# Nanobody variants against an archaeal ferredoxin subunit

The target was the ferredoxin subunit of nitrite reductase and ring-hydroxylating dioxygenase from Methanosarcinaceae.

Target sequence: MSAWIVAMEDKLAEEKMNVITVEGKKILLIRKEGTVYAIDNKCPHMGCPLKGGILEGYVLKCSCHNWGFDIRTGMNAKTGAYVDKPDSKVSTYQTKISDGNISVML

Starting nanobody: ELQLVESGGGLVQAGGSLTVSCAASGRTISNSILGWSRQAPGKERELVAGINSRGYAIYADTVKGRFTISRDNAKNTLYLQMNSLKPEDTAMYYCAANVQESPDEYKYYWGQGTQVTVSG

The two are predicted to dock like this:
Amino acid sequence: MSAWIVAMEDKLAEEKMNVITVEGKKILLIRKEGTVYAIDNKCPHMGCPLKGGILEGYVLKCSCHNWGFDIRTGMNAKTGAYVDKPDSKVSTYQTKISDGNISVML
Amino acid sequence: ELQLVESGGGLVQAGGSLTVSCAASGRTISNSILGWSRQAPGKERELVAGINSRGYAIYADTVKGRFTISRDNAKNTLYLQMNSLKPEDTAMYYCAANVQESPDEYKYYWGQGTQVTVSG
């Protein structure tokens, strides 16, 4: 599906994370420096949720194996104790904030 | 378990009007973000309109000024009033509710859709 959906009201605080589930797909929303980023909530390493990871700058580190991904691009930051697929990435989604809502393009 | 059931679709002539409705059961939707999306044959599903729990609405540019989304929380029901219908509005129309499952988690529920066909 490729469509704008309304994900939540525009009340996501700086560096806070919310998960939205659409037809089984889990999307993580993260506010950083005023912008809301949207990425898959699934670490490509072992499938751990990315929600609840540590955000350092723009790099979100998965809580299971500390693999980091840049929330702006989804690119692997090559962090963690074991990196056997360093080119793994997380899908990202366009966002917009309008009329009191955060929307995501899926 | 939340269920969404659309109704009110049908055949209408270009320039005409139609109201589609979405009845929710199993859970109240009064605190939820609600919306309508549509999918024409061979095209991707697109957002038509959304409305948050406080009544603040957004619209796709293609329907702005012609369609009005509204909600009746007492009846647990969502509406889409469609005016000045055009053949390109022909699509299956899906009701959606984005329900807050916890402070940090939201889940989308979809109806089965109601067909709107605009002729002429």
């Amino acid at each position: 599906m490729s469509a704008w959906i309304v994900a939540m009201e525009d009340k996501l605080a700086e560096e806070k994370m919310n998960v939205i589930t659409v037809e089984g797909k889990k999307i993580l929303l993260i506010r950083k420096e005023g912008t809301v980023y949207a990425i898959d909530n699934k670490c490509p390493h072992m499938g751990c949720p990315l929600k609840g990871g540590i955000l350092e700058g723009y790099v979100l580190k998965c809580s299971c194996h500390n693999w980091g991904f840049d929330i702006r691009t989804g690119m692997n930051a090559k962090t963690g104790a074991y990196v056997d697929k360093p080119d793994s990435k997380v899908s990202t989604y366009q966002t917009k904030i309008s009329d009191g809502n955060i929307s995501v393009m899926l | 378990e939340l269920q969404l059931v659309e109704s009110g679709g049908g055949l209408v002539q270009a320039g005409g009007s139609l109201t589609v409705s979405c009845a929710a059961s199993g859970r109240t939707i009064s605190n939820s973000i609600l919306g309508w999306s549509r999918q024409a044959p061979g095209k991707e599903r697109e957002l038509v309109a959304g409305i948050n729990s406080r009544g603040y609405a957004i619209y796709a540019d293609t329907v702005k000024g012609r369609f009005t989304i509204s909600r009746d929380n007492a009846k647990n029901t969502l509406y889409l009033q469609m005016n000045s219908l055009k053949p390109e509005d022909t699509a299956m129309y899906y009701c959606a509710a984005n329900v807050q499952e916890s402070p940090d988690e939201y889940k989308y529920y979809w109806g089965q859709g109601t067909q709107v066909t605009v002729s002429g």

The site centred on two target strands, Ala3 to Glu9 and Met17 to Val22. The nanobody's CDR3 paired with the second through backbone hydrogen bonds and reached target Lys51. CDR1 and CDR2 lay near target Val6, Glu9 and Asp99, while the framework met the target's N-terminus and Glu23. Numbering is sequential along each chain, with no antibody scheme.

All structures and outcomes here came from structure prediction, and none was measured in an assay. Each step edited the parent, meaning the best design up to that point.

## CDR2 and the CDR3 strand

Step 1, Tyr56Trp/Tyr108Val, was predicted to weaken binding. Binder Tyr56 had only grazed the target, whereas Tyr108 had rested against target Ile5, Val6, Ile20 and Val22 and hydrogen-bonded to the Val6 backbone. Losing that ring seemed the likelier cause, but the variant could not be placed reliably.

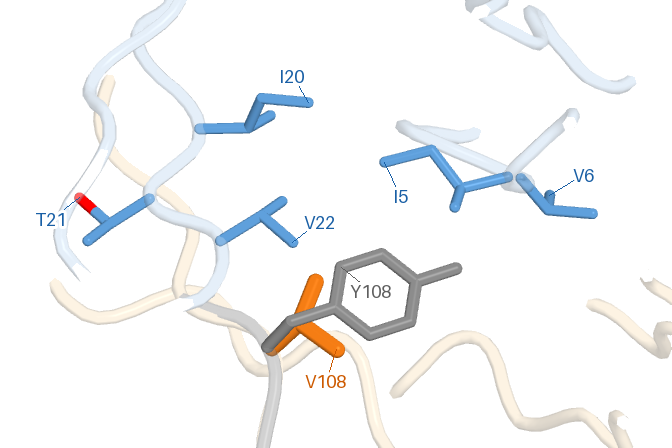
Tyr108Val near target Ile5, Val6 and Val22, with the old side chain gray, the new one orange and target residues blue. Dashes in these pictures mark polar contacts in a single prediction; some don't hold up in repeat predictions, and the text doesn't count them.

With Tyr56Asn alone in step 2, predicted affinity rose, and this became the parent. Like the tyrosine, the asparagine only brushed target Asp99 and Asn101. Elsewhere, binder Arg54 gained a salt bridge to target Glu9 and Tyr108 left target Ile20, so the benefit may have been indirect.

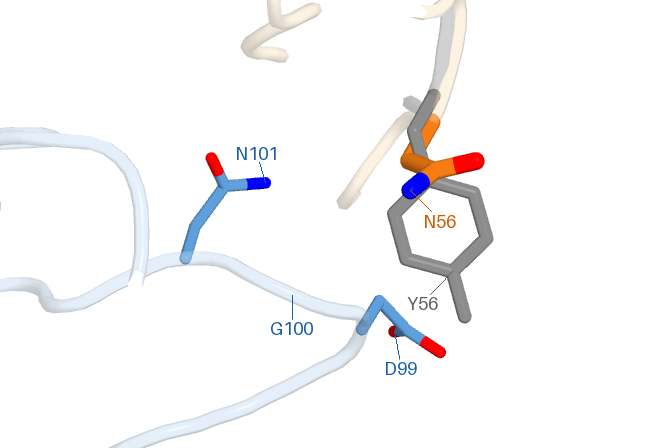
Tyr56Asn beside target Asp99, Gly100 and Asn101.

Step 3 tried Gly50Phe/Ile58His, and predicted binding was weaker. The phenylalanine reached target Val6, while the histidine traded isoleucine's packing against Val6 and Asp99 for a hydrogen bond to Asp99. Binder Leu47 and Asn52 also lost contacts, perhaps because the added bulk displaced them.

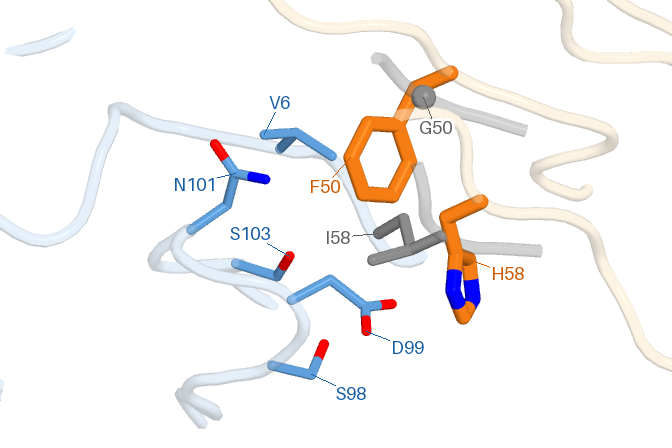
Gly50Phe and Ile58His near target Val6, Asp99 and Asn101.

For Tyr106Phe/Tyr108Ile, step 4, the predicted effect was negative. Binder Phe106 kept the tyrosine's contacts, including those with target Met8 and Ile20. Ile108 still packed but could not make the side-chain hydrogen bond to the target's Val6 backbone, which made it the likelier culprit.

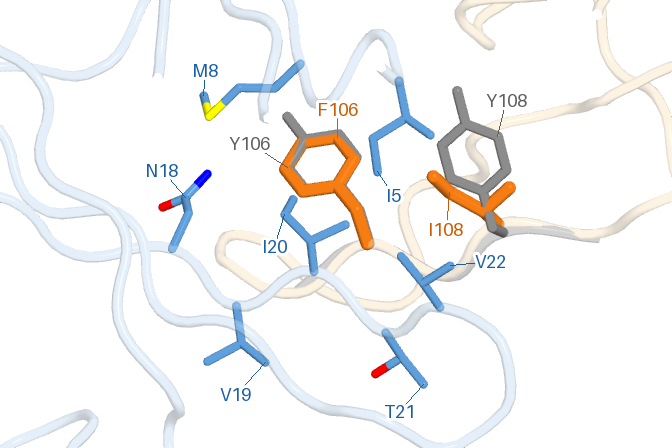
Tyr106Phe and Tyr108Ile with target Ile5, Met8, Ile20 and Val22.

Step 5 combined Asn98Tyr/Tyr108Val, and predicted affinity fell sharply. In the parent, both side chains had hydrogen-bonded to the target backbone, Asn98 at Val6 and Ala7, and Tyr108 at Val6. Replacing both plausibly loosened that strand's hold, though there was no dependable model to inspect.

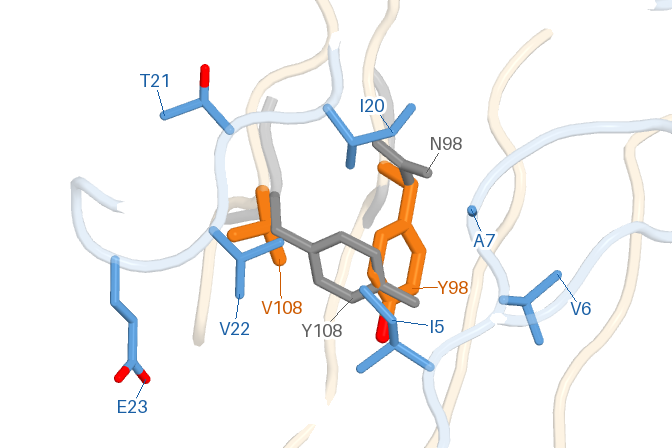
Asn98Tyr/Tyr108Val laid onto the parent's pose, near target Val6, Ala7 and Val22.

Arg54Glu/Tyr108Phe, step 6, was predicted to bind far worse. One edit turned the salt-bridge partner of target Glu9 into a like charge, and the other removed the hydroxyl that had reached target Val6. With the variant's placement uncertain, either could have been responsible.

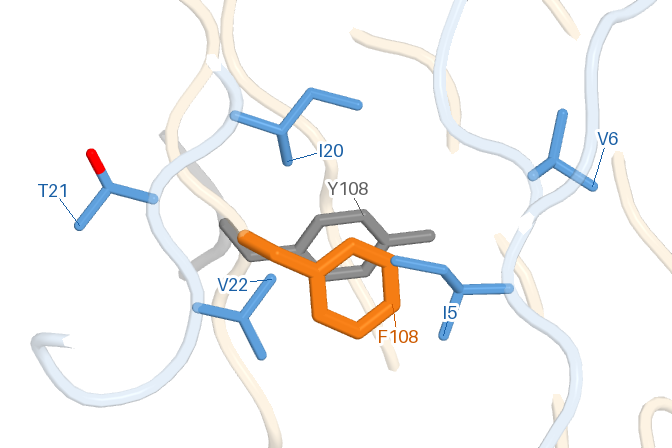
Tyr108Phe among target Ile5, Val6, Ile20 and Val22.

In step 7, Ser53Glu/Tyr106Ile made predicted binding much weaker. Binder Ser53 had hydrogen-bonded to target Glu9, and Tyr106 had covered target Met8 and Ile20. Charge repulsion and lost aromatic packing were both reasonable explanations, but no trustworthy complex emerged.

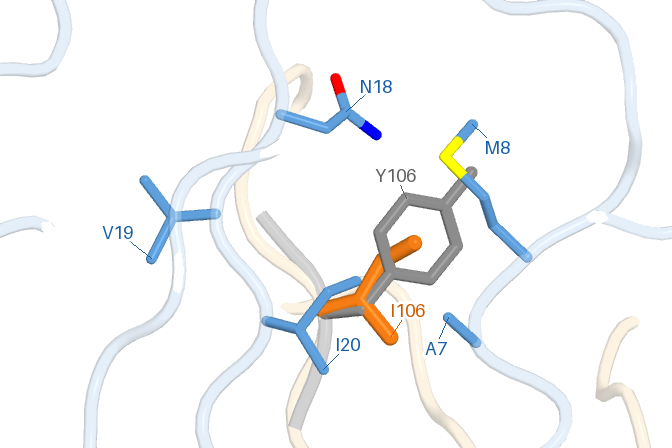
Tyr106Ile near target Met8, Val19 and Ile20.

## CDR3 beside target Lys51

Step 8, Asp104Gly/Lys107Gln, was predicted to strengthen binding and was carried forward. Glycine gave up aspartate's salt bridge to target Lys51, but kept the backbone pairing with target Val19, and the backbones of binder Gly104 and Pro103 now bonded to Lys51. Gln107 added a hydrogen bond to the target's Thr21 backbone. Binder Asn98 and Tyr108 lost their bonds to target Val6, so this was a trade, and neither edit could be credited alone.

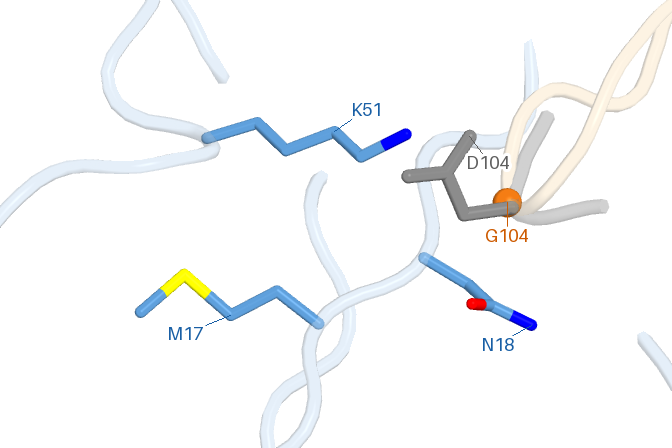
Asp104Gly beside target Met17, Asn18 and Lys51.

Gly104Phe followed in step 9, and predicted affinity fell. The ring leaned against target Lys51, but the lysine lost its hydrogen bonds to the binder backbone and its salt bridge with binder Glu105. Glycine probably left room for that polar network.

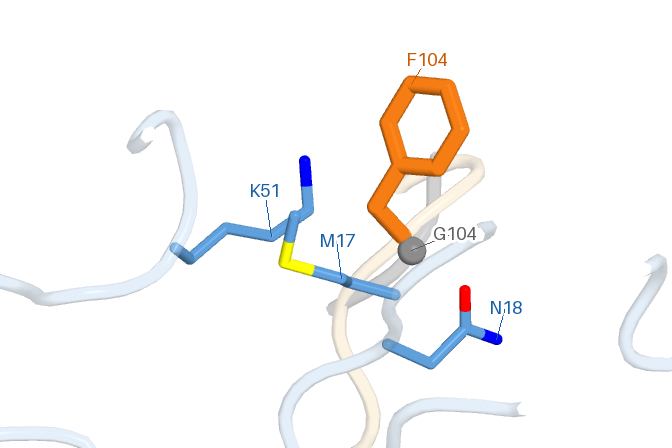
Gly104Phe with target Met17, Asn18 and Lys51.

## Around target Met8 and Glu9

Step 10 introduced Ile33Val/Tyr106Phe, with a positive predicted effect, giving a new parent. The shorter valine in CDR1 still touched target Val6 and Met8 but withdrew from Glu9, against which binder Arg54 now packed. Phe106 kept the tyrosine's contacts with target Asn18 and Ile20. Binder Asn52 and Tyr108 gained hydrogen bonds to the target backbone at Gly100 and Val6, respectively. Making room near Glu9 may have helped, although the edits were not separated.

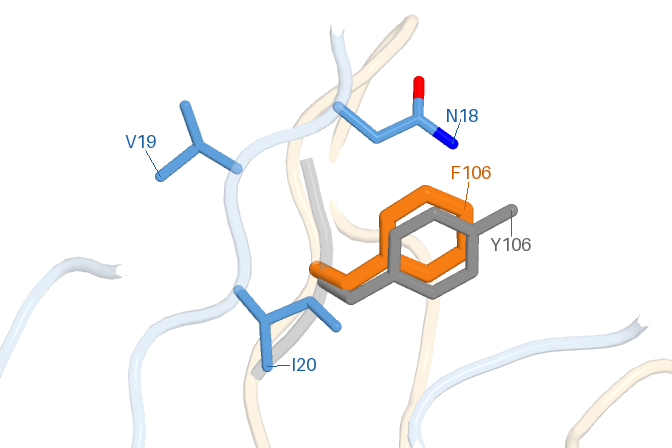
Tyr106Phe against target Asn18, Val19 and Ile20.

After Asn52Lys in step 11, predicted binding was far weaker. The lysine kept the bond to target Gly100 but lost asparagine's bond to target Asn101. Binder Arg54 also parted from target Glu9, and Asn56 from Asn101, suggesting that a long cation disrupted the surrounding CDR2 contacts.

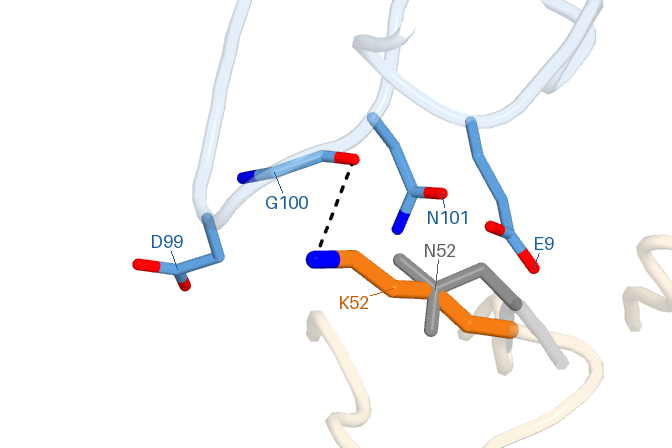
Asn52Lys near target Glu9, Gly100 and Asn101.

## Along CDR3

Step 12 made Tyr108Ile by itself, and the variant was predicted to bind worse. Isoleucine kept the backbone pairing with target Thr21 and even added contact with Ile20, but the hydrogen bond to Val6 disappeared, as did binder Arg54's salt bridge. Hydrophobic contact alone apparently could not replace tyrosine's ring and hydroxyl.

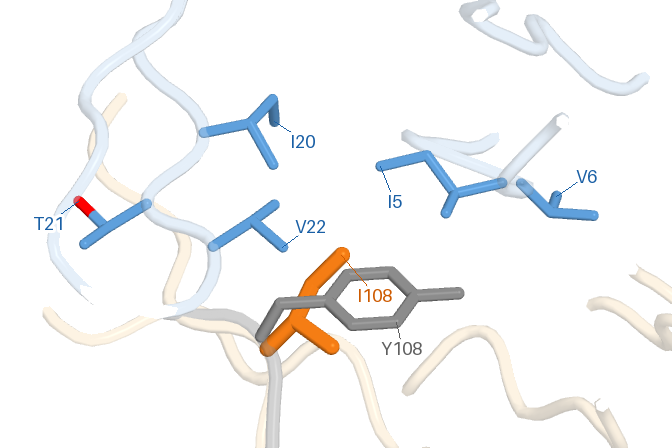
Tyr108Ile among target Ile5, Val6, Ile20 and Val22.

Pro103Trp, step 13, had a strongly negative predicted effect. Proline's backbone had bonded to target Lys51, whereas tryptophan found no lasting partner, and neighbouring Gly104 lost its pairing with target Val19. The rigid proline may have held the loop in shape.

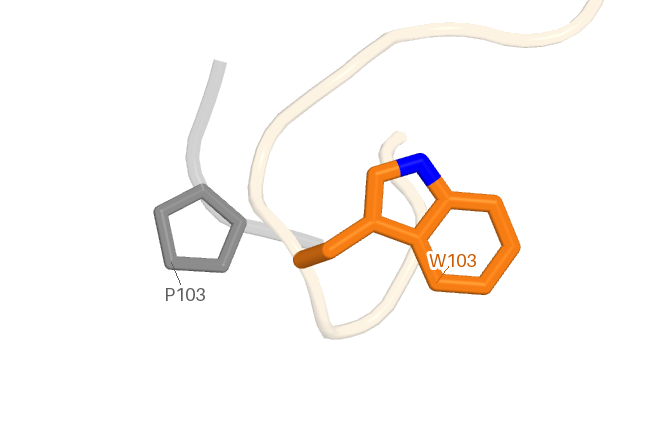
Pro103Trp, with the parent laid onto the new pose and no target residue near enough to draw.

In step 14, Glu105Tyr left predicted binding essentially unchanged, and the parent stayed. A salt bridge with target Lys51 gave way to packing against target Val19 and Lys51, seemingly an even exchange.

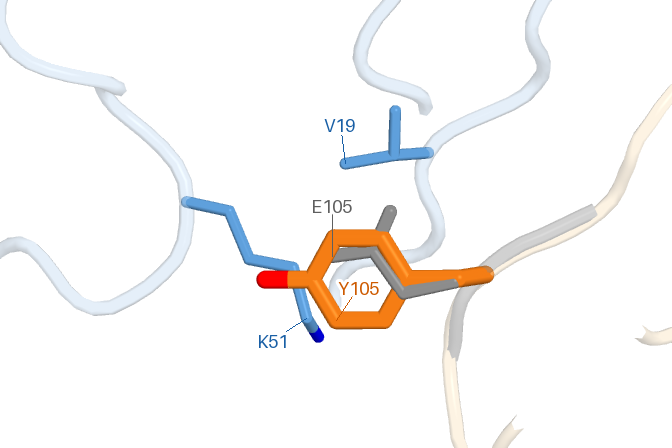
Glu105Tyr beside target Val19 and Lys51.

## The two flanks of the site

Step 15 paired Val33Ile/Arg54Glu, and predicted affinity fell. Isoleucine touched target Glu9 again, while Glu54 put a negative charge beside it where arginine had formed a salt bridge. A new bridge to target Lys11 apparently did not compensate, although the cost of each edit was unresolved.

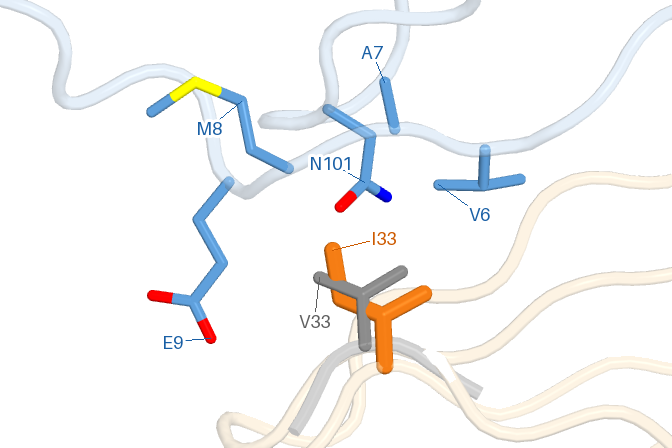
Val33Ile near target Val6, Met8 and Glu9.

Gly104Asp/Gln107Tyr, step 16, was predicted to weaken binding. Aspartate recovered its salt bridge to target Lys51, but the binder backbone's bonds to that lysine vanished. Tyrosine lay against target Thr21 without glutamine's hydrogen bond. As in step 8, the glycine and glutamine pair ranked higher.

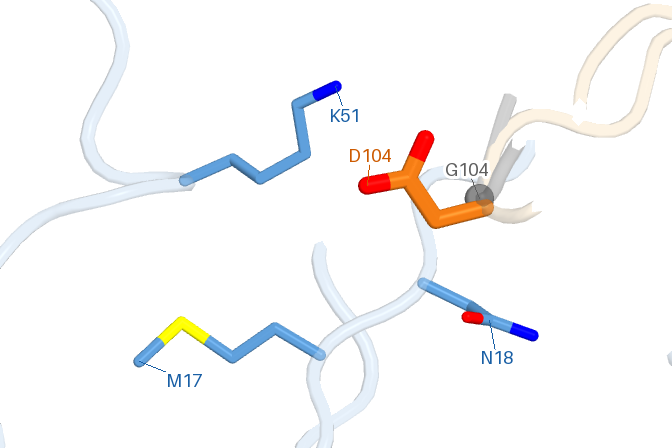
Gly104Asp beside target Met17, Asn18 and Lys51.

With Ile58Leu/Phe106Tyr in step 17, predicted affinity held about level, and the parent was retained. Leucine kept contact with target Val6 and Asp99 while swapping target Ser98 for Asn101. Tyrosine made the same contacts as phenylalanine.

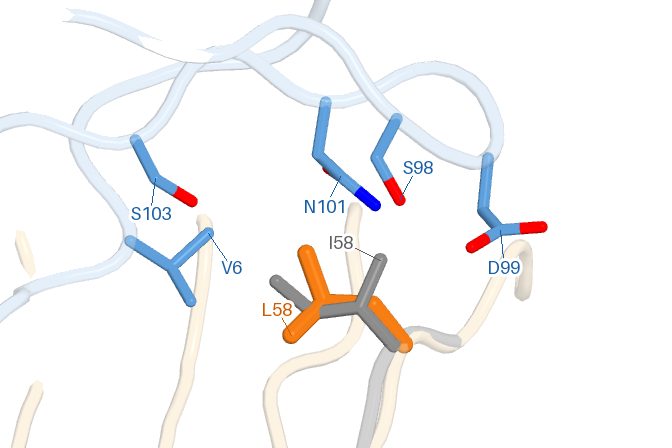
Ile58Leu near target Val6, Ser98, Asp99 and Asn101.

## The whole interface

The best design was that of step 10, carrying Ile33Val/Tyr56Asn/Asp104Gly/Tyr106Phe/Lys107Gln. It was predicted to bind far better than the start, with a confidently modelled interface.

Final nanobody: ELQLVESGGGLVQAGGSLTVSCAASGRTISNSVLGWSRQAPGKERELVAGINSRGNAIYADTVKGRFTISRDNAKNTLYLQMNSLKPEDTAMYYCAANVQESPGEFQYYWGQGTQVTVSG

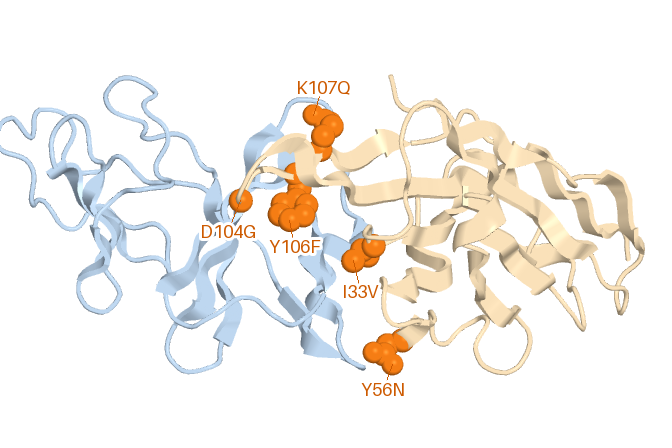
The final complex, with the target pale blue, the binder pale orange and side chains that differ from the start as orange spheres.

The predictions favored a CDR3 whose backbone paired with target Val19 and Thr21, with tyrosine at binder position 108 and an aromatic ring, phenylalanine or tyrosine, at 106. Near target Lys51 they favored binder Pro103 and Gly104, accompanied by Gln107 over target Thr21. Position 105 accepted glutamate or tyrosine.

Around target Glu9 and Asn101, they favored small polar side chains at binder positions 52, 53 and 56, with arginine at 54. Aliphatic residues at 33 and 58 covered target Val6. The clearest things to avoid were lysine at 52, large rings at 103 or 104, and isoleucine at 108. Acids facing target Glu9 also fared poorly in the predictions, though they were only tried alongside other edits.